# Nanobody substitutions against a heavy metal-associated plant protein

Target, heavy metal-associated isoprenylated plant protein 16-like from Lamiales (possibly a single domain): MKQKIVIKVSMNDEKSRSKALKISVCVSGVESAALTGGGKNQVEVVGEGIDAVELTRRLRKNVAYAELVSVGEGKKEAP

Starting nanobody (VHH): QVQLQESGGGLVQAGGSLRLSCAASGRISSAAAVGWYRQAPGKERELVATIYRDGGIDYADSVRGRFTIARDNAKNTVYLQMNSLNPEDTAVYYCNADIYDYELDKWVSYWGQGTQVTVSS

Backbone model:
């Protein structure tokens, strides 16, 4: 199943928003990326095998303050 | 929906040059940024160069001084001039554009299908 990860990033201009998208699609397992939310301050990625912590760390390092908001992933069902 | 098509890849000897083109079906000037990525087998996708709507440009350290990105809004095309190529530049090169989709109310990254660049020693 696909994961959907949402990260809030303190982006304040068009350039930082594009930088966030371009960083996000480099992370292993990311298949698509978008910016959502009223202020377009949420990075939304969909994919498989995504390390949400690593994605957040790269955004925090290279763009701005970043906070993991949600991880909606297809859970492996318990045996 | 925006379609991107890369061209200009091929086989070239080390030290040589190629120019890649990325043609868009929609207005390329509407993109907040257009970038070139590359991916070699077994490696993560690497951002190589970006040109922003305001004309700002960023390069990866691995290509700075050798590659040049340019945008031609009249031809609706973004170019990557690659000089002094070496075998480590061998990869599939992808064009990517960040465009606001008014129907989805989202900024979306659109991808091309890729063009192969092979640099022989």
């Amino acid at each position: 199943m696909k994961q959907k990860i949402v990260i809030k990033v303190s982006m304040n201009d068009e350039k930082s928003r594009s930088k966030a998208l371009k960083i996000s699609v480099c992370v292993s397992g990311v298949e698509s990326a978008a910016l959502t939310g009223g202020g377009k301050n949420q990075v939304e990625v969909v994919g498989e095998g995504i390390d949400a912590v690593e994605l957040t760390r790269r955004l925090r390092k290279n763009v701005a303050y970043a906070e993991l908001v949600s991880v909606g992933e297809g859970k492996k069902e318990a045996p | 929906q925006v379609q991107l098509q890369e061209s200009g890849g091929g086989l070239v000897q080390a030290g040589g040059s190629l120019r890649l083109s990325c043609a868009a079906s929609g207005r390329i000037s509407s993109a907040a940024a257009v970038g070139w990525y590359r991916q070699a087998p077994g490696k993560e996708r690497e951002l190589v160069a970006t040109i922003y709507r305001d004309g700002g440009i960023d390069y990866a350290d691995s290509v700075r001084g050798r590659f040049t990105i340019a945008r031609d809004n009249a031809k609706n095309t973004v170019y990557l001039q690659m000089n002094s190529l070496n075998p480590e530049d061998t990869a599939v090169y992808y064009c990517n554009a960040d465009i606001y989709d008014y129907e989805l109310d989202k900024w979306v990254s659109y991808w091309g299908q890729g063009t192969q660049v092979t640099v022989s020693s």

The site spans a target helix carrying Glu14, Lys15, Ser18, Leu21, Lys22 and Val25, a strand running through Ala33 to Thr36, and Lys40 in a loop. Numbering is sequential along each chain and follows no antibody scheme. All structures and outcomes here are computed predictions, judged at the interface rather than measured.

## Candidate 1

Q: How does Ala32Leu + Ala33Gly + Ser109Asp compare with the starting nanobody?

A: It scores far below it. Originally, binder Ala32 in CDR1 rests against target Glu14, while binder Ala33 and Ser109 only graze the target. The candidate cannot be placed reliably, and no single substitution can be blamed.

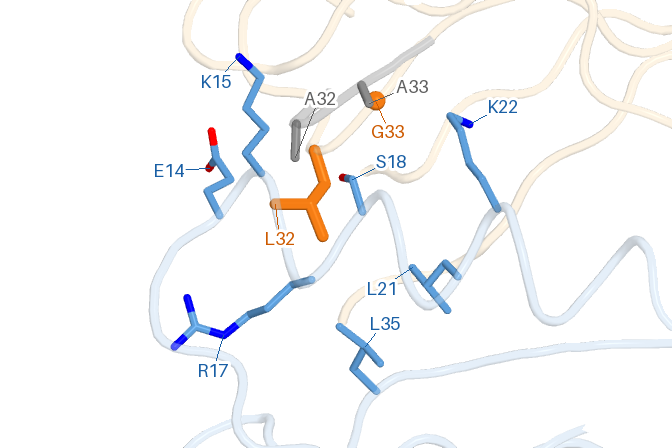
Ala32Leu and Ala33Gly are overlaid on the earlier pose near target Glu14, Ser18 and Lys22, with old side chains gray, new ones orange and target residues blue. Each close-up shows one of several predicted models, with close polar atoms joined by dashes; the text follows the consensus of the predictions, so the two can differ.

## Candidate 2

Q: What does Gly35Tyr do in CDR1?

A: It is predicted to be strongly deleterious. Binder Gly35 lies just within reach of target Lys22, and with tyrosine no dependable binding arrangement emerges. There may be too little room here for a large side chain.

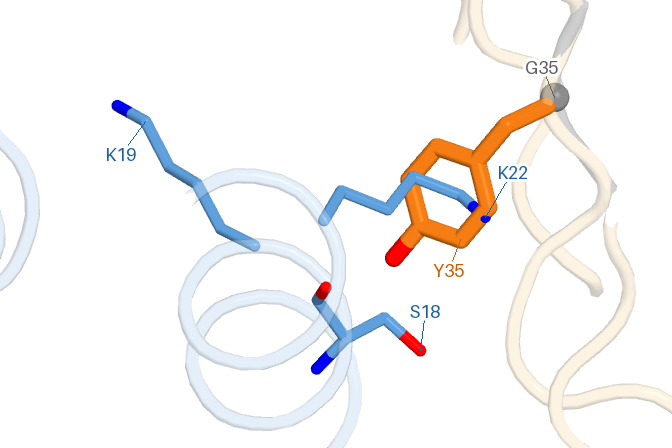
Gly35Tyr is overlaid on the earlier pose beside target Ser18, Lys19 and Lys22.

## Candidate 3

Q: How does Tyr100Phe, which removes a hydroxyl from CDR3, fare?

A: It scores below the starting design. Either ring only brushes target Lys40. Elsewhere, binder Ser109 gains a backbone hydrogen bond with target Ala33, and binder Tyr37 loses its bond to the backbone of target Lys22. This trade does not clearly explain the decline.

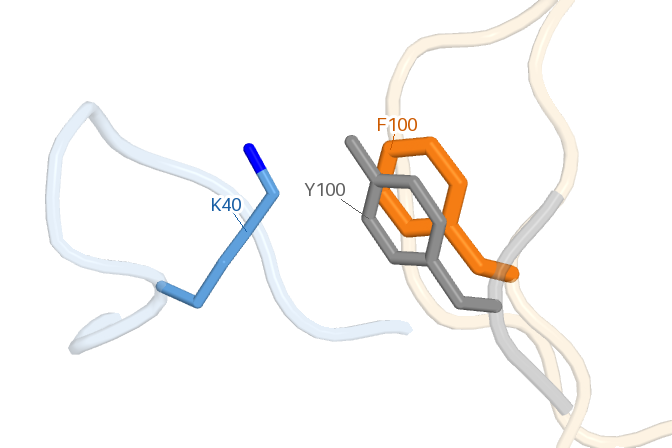
Tyr100Phe is shown with target Lys40.

## Candidate 4

Q: What follows from Val34Gln + Asp98Tyr + Trp107Met?

A: The candidate scores far below the starting design. Binder Val34 had little contact, but Asp98 hydrogen-bonded to target Ser18 and formed a salt bridge with Lys22, while binder Trp107 lay against target Leu35 and Lys40. The new complex is too uncertain to read. Losing the charge or the ring could matter, though neither loss is isolated.

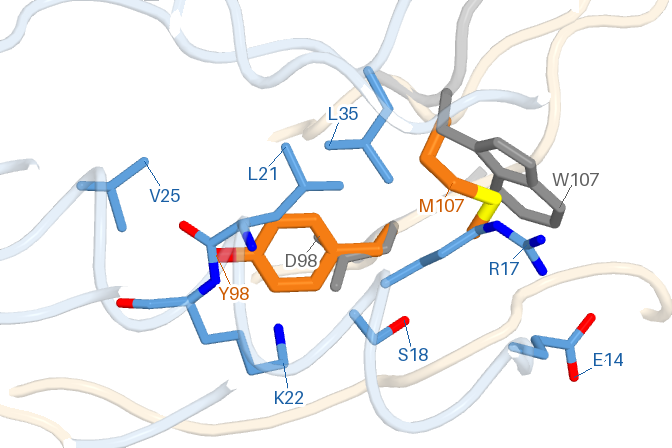
Trp107Met and Asp98Tyr are overlaid on the earlier pose near target Ser18, Leu21, Lys22 and Leu35.

## Candidate 5

Q: What is the effect of Ala32Glu in CDR1?

A: It is predicted to be deleterious. Binder Ala32 sat against target Glu14, so glutamate would bring two negative charges together. Repulsion is a plausible cause, although the candidate's placement is too doubtful to confirm it.

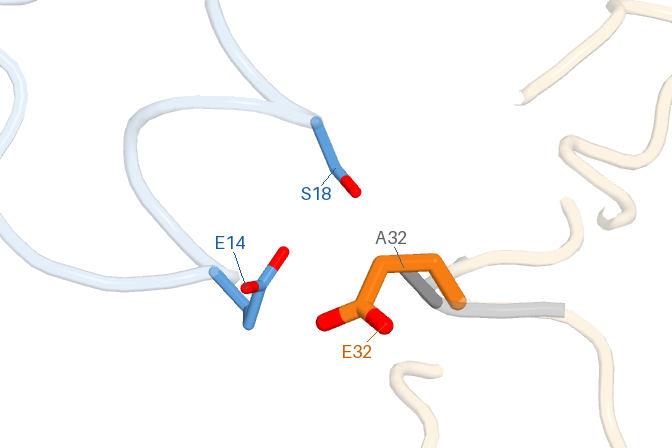
Ala32Glu is shown with target Glu14 and Ser18.

## Candidate 6

Q: How does Ala32Leu fare on its own?

A: It scores above the starting design and is carried forward. Like alanine, leucine contacts target Glu14, and its larger nonpolar surface may better cover that residue's hydrocarbon stem. Binder Lys106 now meets target Ala34, and binder Ser109 gains a backbone hydrogen bond with target Ala33. In exchange, binder Tyr37 and Asn96 lose hydrogen bonds to target Lys22, and binder Arg53 fits less closely against target Glu14.

The decline in candidate 1 therefore seems to involve its other substitutions, alone or together with leucine.

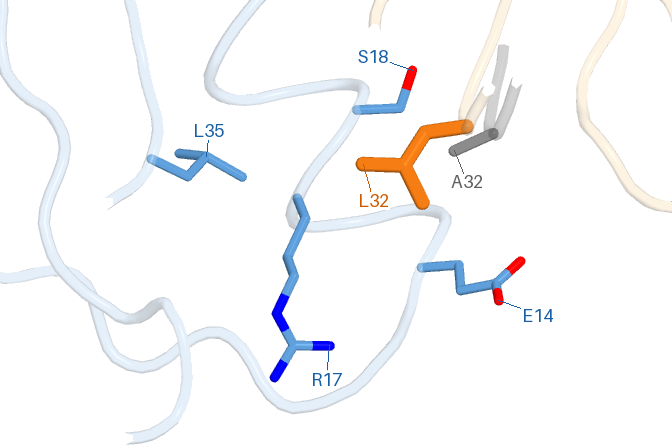
Ala32Leu is shown with target Glu14, Arg17, Ser18 and Leu35.

## Candidate 7

Q: What happens when Leu32Asn is made in this new design?

A: It scores far below the best design so far. Binder Leu32 leaned on target Glu14, whereas asparagine yields no trustworthy complex. Because the two side chains are similar in size, the result suggests that nonpolar character matters here.

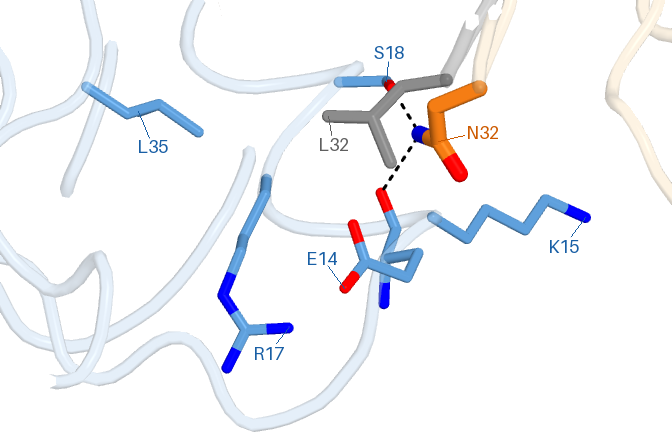
Leu32Asn is shown near target Glu14, Arg17 and Ser18.

## Candidate 8

Q: What does Asp105Tyr do in CDR3?

A: It is predicted to be strongly deleterious. Binder Asp105 held target Lys40 through a salt bridge and a backbone hydrogen bond. With tyrosine the nanobody's position is unresolved, perhaps because a bulky, uncharged ring cannot replace that charge pairing.

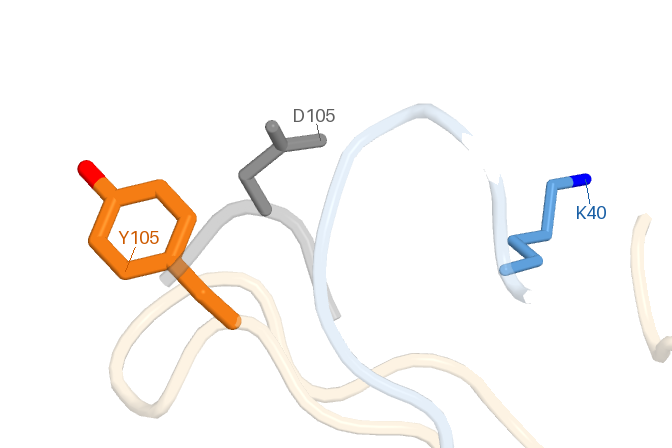
Asp105Tyr is shown with target Lys40.

## Candidate 9

Q: How does Gly56Asp + Trp107Tyr + Ser109Val compare with the best design so far?

A: It scores above it, and all three substitutions are kept. In CDR2, Gly56 had no consistent contact, whereas Asp56 lies against target Lys15 and forms a salt bridge with it. Binder Tyr107 preserves tryptophan's contacts with target Leu35 and Lys40, including the backbone hydrogen bond to Leu35.

Binder Val109 keeps the backbone pairing with target Ala33 and adds nonpolar contact with Leu21 and Val25. Binder Asp98 also gains a hydrogen bond to target Ser18. The new charge pair and the hydrophobic cover are both plausible contributors, but their effects cannot be separated.

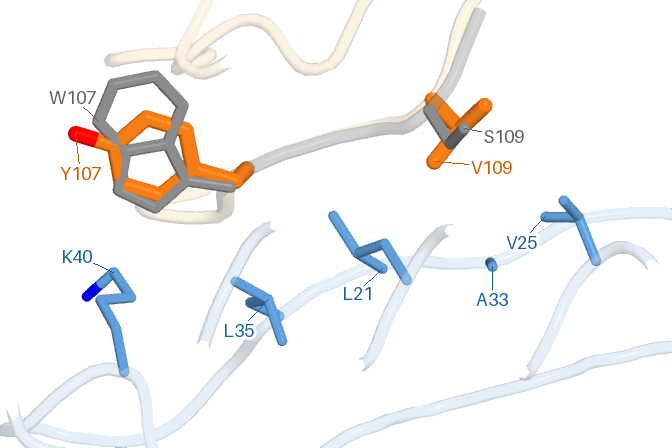
Trp107Tyr and Ser109Val are shown with target Leu21, Val25, Ala33, Leu35 and Lys40.

## Candidate 10

Q: What comes of Leu32His + Asp98Ala + Val108Ile?

A: The combination is predicted to be strongly deleterious. Binder His32 gives up leucine's contact with target Glu14. Binder Ala98 loses the bonds to target Ser18 and Lys22 and merely skims Val25, while binder position 108 stays peripheral. Hydrogen bonds from the binder framework to target Ser28 and Val25 also disappear. Removing the central carboxylate may loosen the whole interface, though that change is not tested alone.

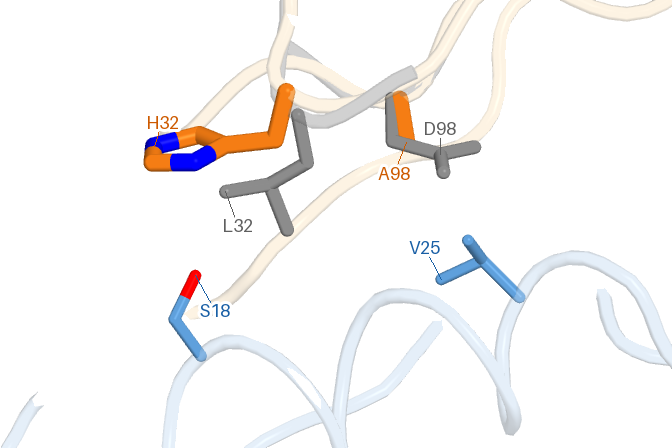
Leu32His and Asp98Ala are shown near target Ser18 and Val25, with the old binder overlaid on the new pose.

## Candidate 11

Q: Where does Leu32Val + Asp54His + Val108Ser stand?

A: It scores far below the best design so far. Binder Val32 still meets target Glu14, and binder Ser108 remains marginal. Binder His54 trades a salt bridge with target Lys15 for a hydrogen bond to Glu14, although binder Asp58 picks up a bridge to that lysine. Among other shifts, binder Lys106 loses its salt bridge to target Glu44, and binder Val109 its backbone bond to target Ala33. The losses may outweigh the gains, but they cannot be traced to one substitution.

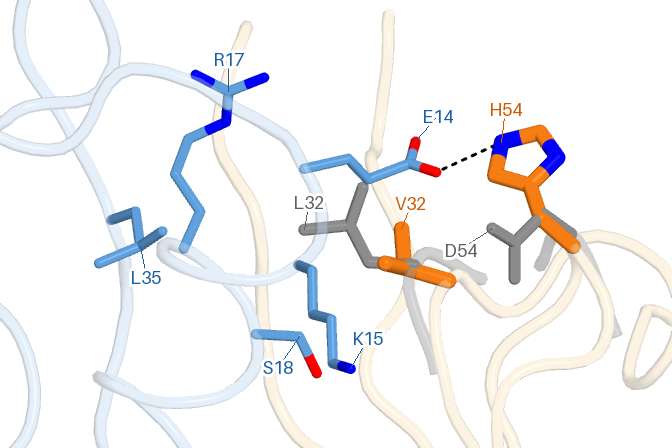
Leu32Val and Asp54His are shown near target Glu14, Lys15 and Ser18.

## Candidate 12

Q: What is the effect of Tyr52Trp in CDR2?

A: It is predicted to be deleterious. Tryptophan retains tyrosine's contacts with target Lys15 and Ser18 and also reaches Lys19. Despite some gains elsewhere, binder Asp98 loses its salt bridge to target Lys22, and binder Val109 leaves target Val25. The larger ring may shift the nanobody away from more valuable interactions.

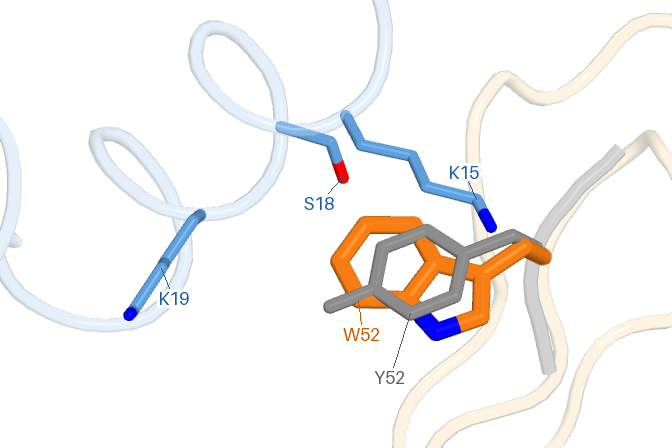
Tyr52Trp is shown with target Lys15, Ser18 and Lys19.

## Candidate 13

Q: How does Gly35Leu + Tyr100Lys + Asp105Glu fare?

A: It scores far below the best design so far. Binder Tyr100 and Asp105 both engaged target Lys40, and binder Gly35 lay near target Lys22. No reliable arrangement is found afterward. Binder Lys100 might repel target Lys40, or binder Leu35 and Glu105 might fit poorly, but the cause remains open.

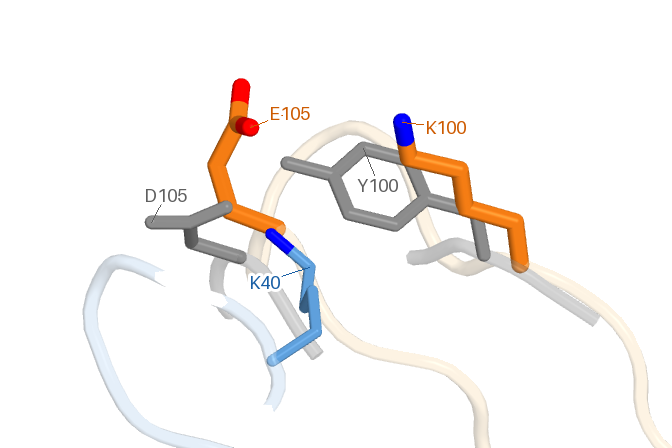
Asp105Glu and Tyr100Lys are shown with target Lys40.

## Candidate 14

Q: What does Asp98Glu, which lengthens a CDR3 side chain by one carbon, do?

A: It is predicted to be strongly beneficial and is carried forward. Glutamate keeps aspartate's hydrogen bond to target Ser18, its contact with Leu21 and its salt bridge with Lys22, and also nestles against Ser18. Binder Tyr52 now contacts target Lys22, and binder Glu44 gains a hydrogen bond to the backbone of target Ser28. The extra reach probably lets the same charge meet its partners with better geometry.

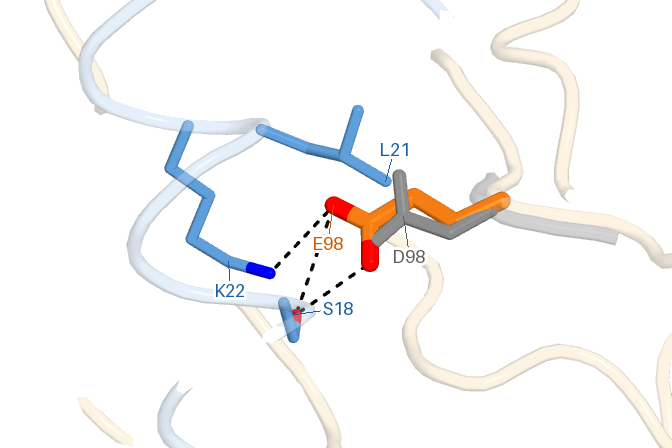
Asp98Glu is shown with target Ser18, Leu21 and Lys22.

## Candidate 15

Q: What happens with Tyr52Glu?

A: It is predicted to be neutral, and tyrosine stays. The ring lay against target Lys15, Ser18 and Lys22, whereas glutamate keeps that close fit only with Lys15 but forms salt bridges with both lysines. Meanwhile, binder Glu98 loses its bridge to target Lys22, and binder Asp56 its snug contact with target Lys15. The acidic side chains may be competing for the same partners.

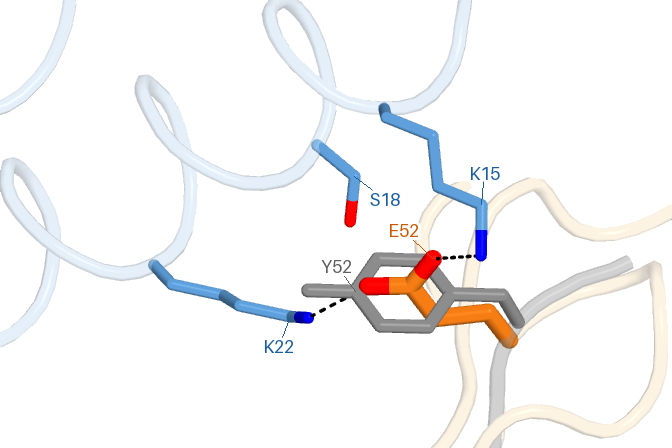
Tyr52Glu is shown with target Lys15, Ser18 and Lys22.

## Candidate 16

Q: How does Leu32Asp + Tyr52Trp + Val109Trp compare with the best design so far?

A: It scores far below it, and its contacts cannot be assigned with confidence. Binder Asp32 puts an acid where leucine met target Glu14, and Tyr52Trp was already deleterious alone in an earlier design. Binder Trp109 may overfill the space valine occupied among target Leu21, Val25 and Ala33. Any of these could contribute.

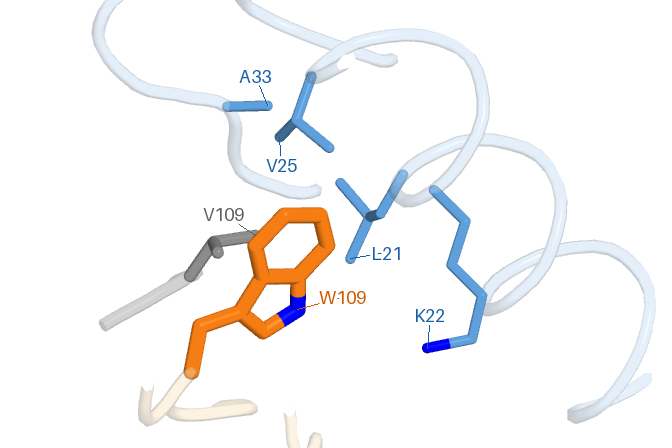
Val109Trp is shown with target Leu21, Lys22, Val25 and Ala33.

## The resulting design

Candidate 14 is the overall best. It carries Ala32Leu + Gly56Asp + Asp98Glu + Trp107Tyr + Ser109Val, scores far above the starting design, and has a confidently predicted interface.

Final sequence: QVQLQESGGGLVQAGGSLRLSCAASGRISSALAVGWYRQAPGKERELVATIYRDGDIDYADSVRGRFTIARDNAKNTVYLQMNSLNPEDTAVYYCNAEIYDYELDKYVVYWGQGTQVTVSS

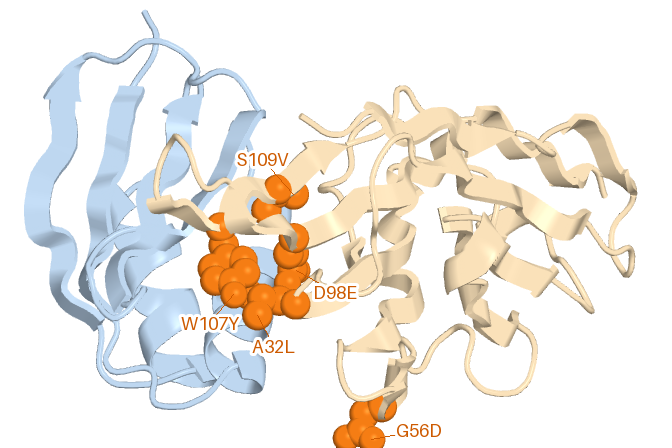
The whole final complex shows the target in pale blue, the binder in pale orange and the side chains that differ from the start as orange spheres.

## What this target wants from a binder

Along the target helix, the predictions favor acids facing lysines. The clearest case is binder Glu98, which reaches target Lys22 and Ser18, while binder Asp54 and Asp56 pair with target Lys15. Beside target Glu14, nonpolar leucine is favored at binder position 32.

Along the target strand, the favored design pairs its CDR3 backbone with target Leu35 and Ala33, using an aromatic residue at binder position 107 and a compact hydrophobic one at 109. Binder Asp105 and Tyr100 engage target Lys40. Support for binder Asp56, Tyr107 and Val109 applies to them only as a group.

In the binder, the predictions disfavor glutamate or asparagine at 32, bulk at 35, tryptophan at 52, phenylalanine at 100 and tyrosine at 105. Removing the acid at 98 also looks costly, though it is seen only in combinations. A further acid at 52, facing target lysines that already have partners, brings no predicted gain.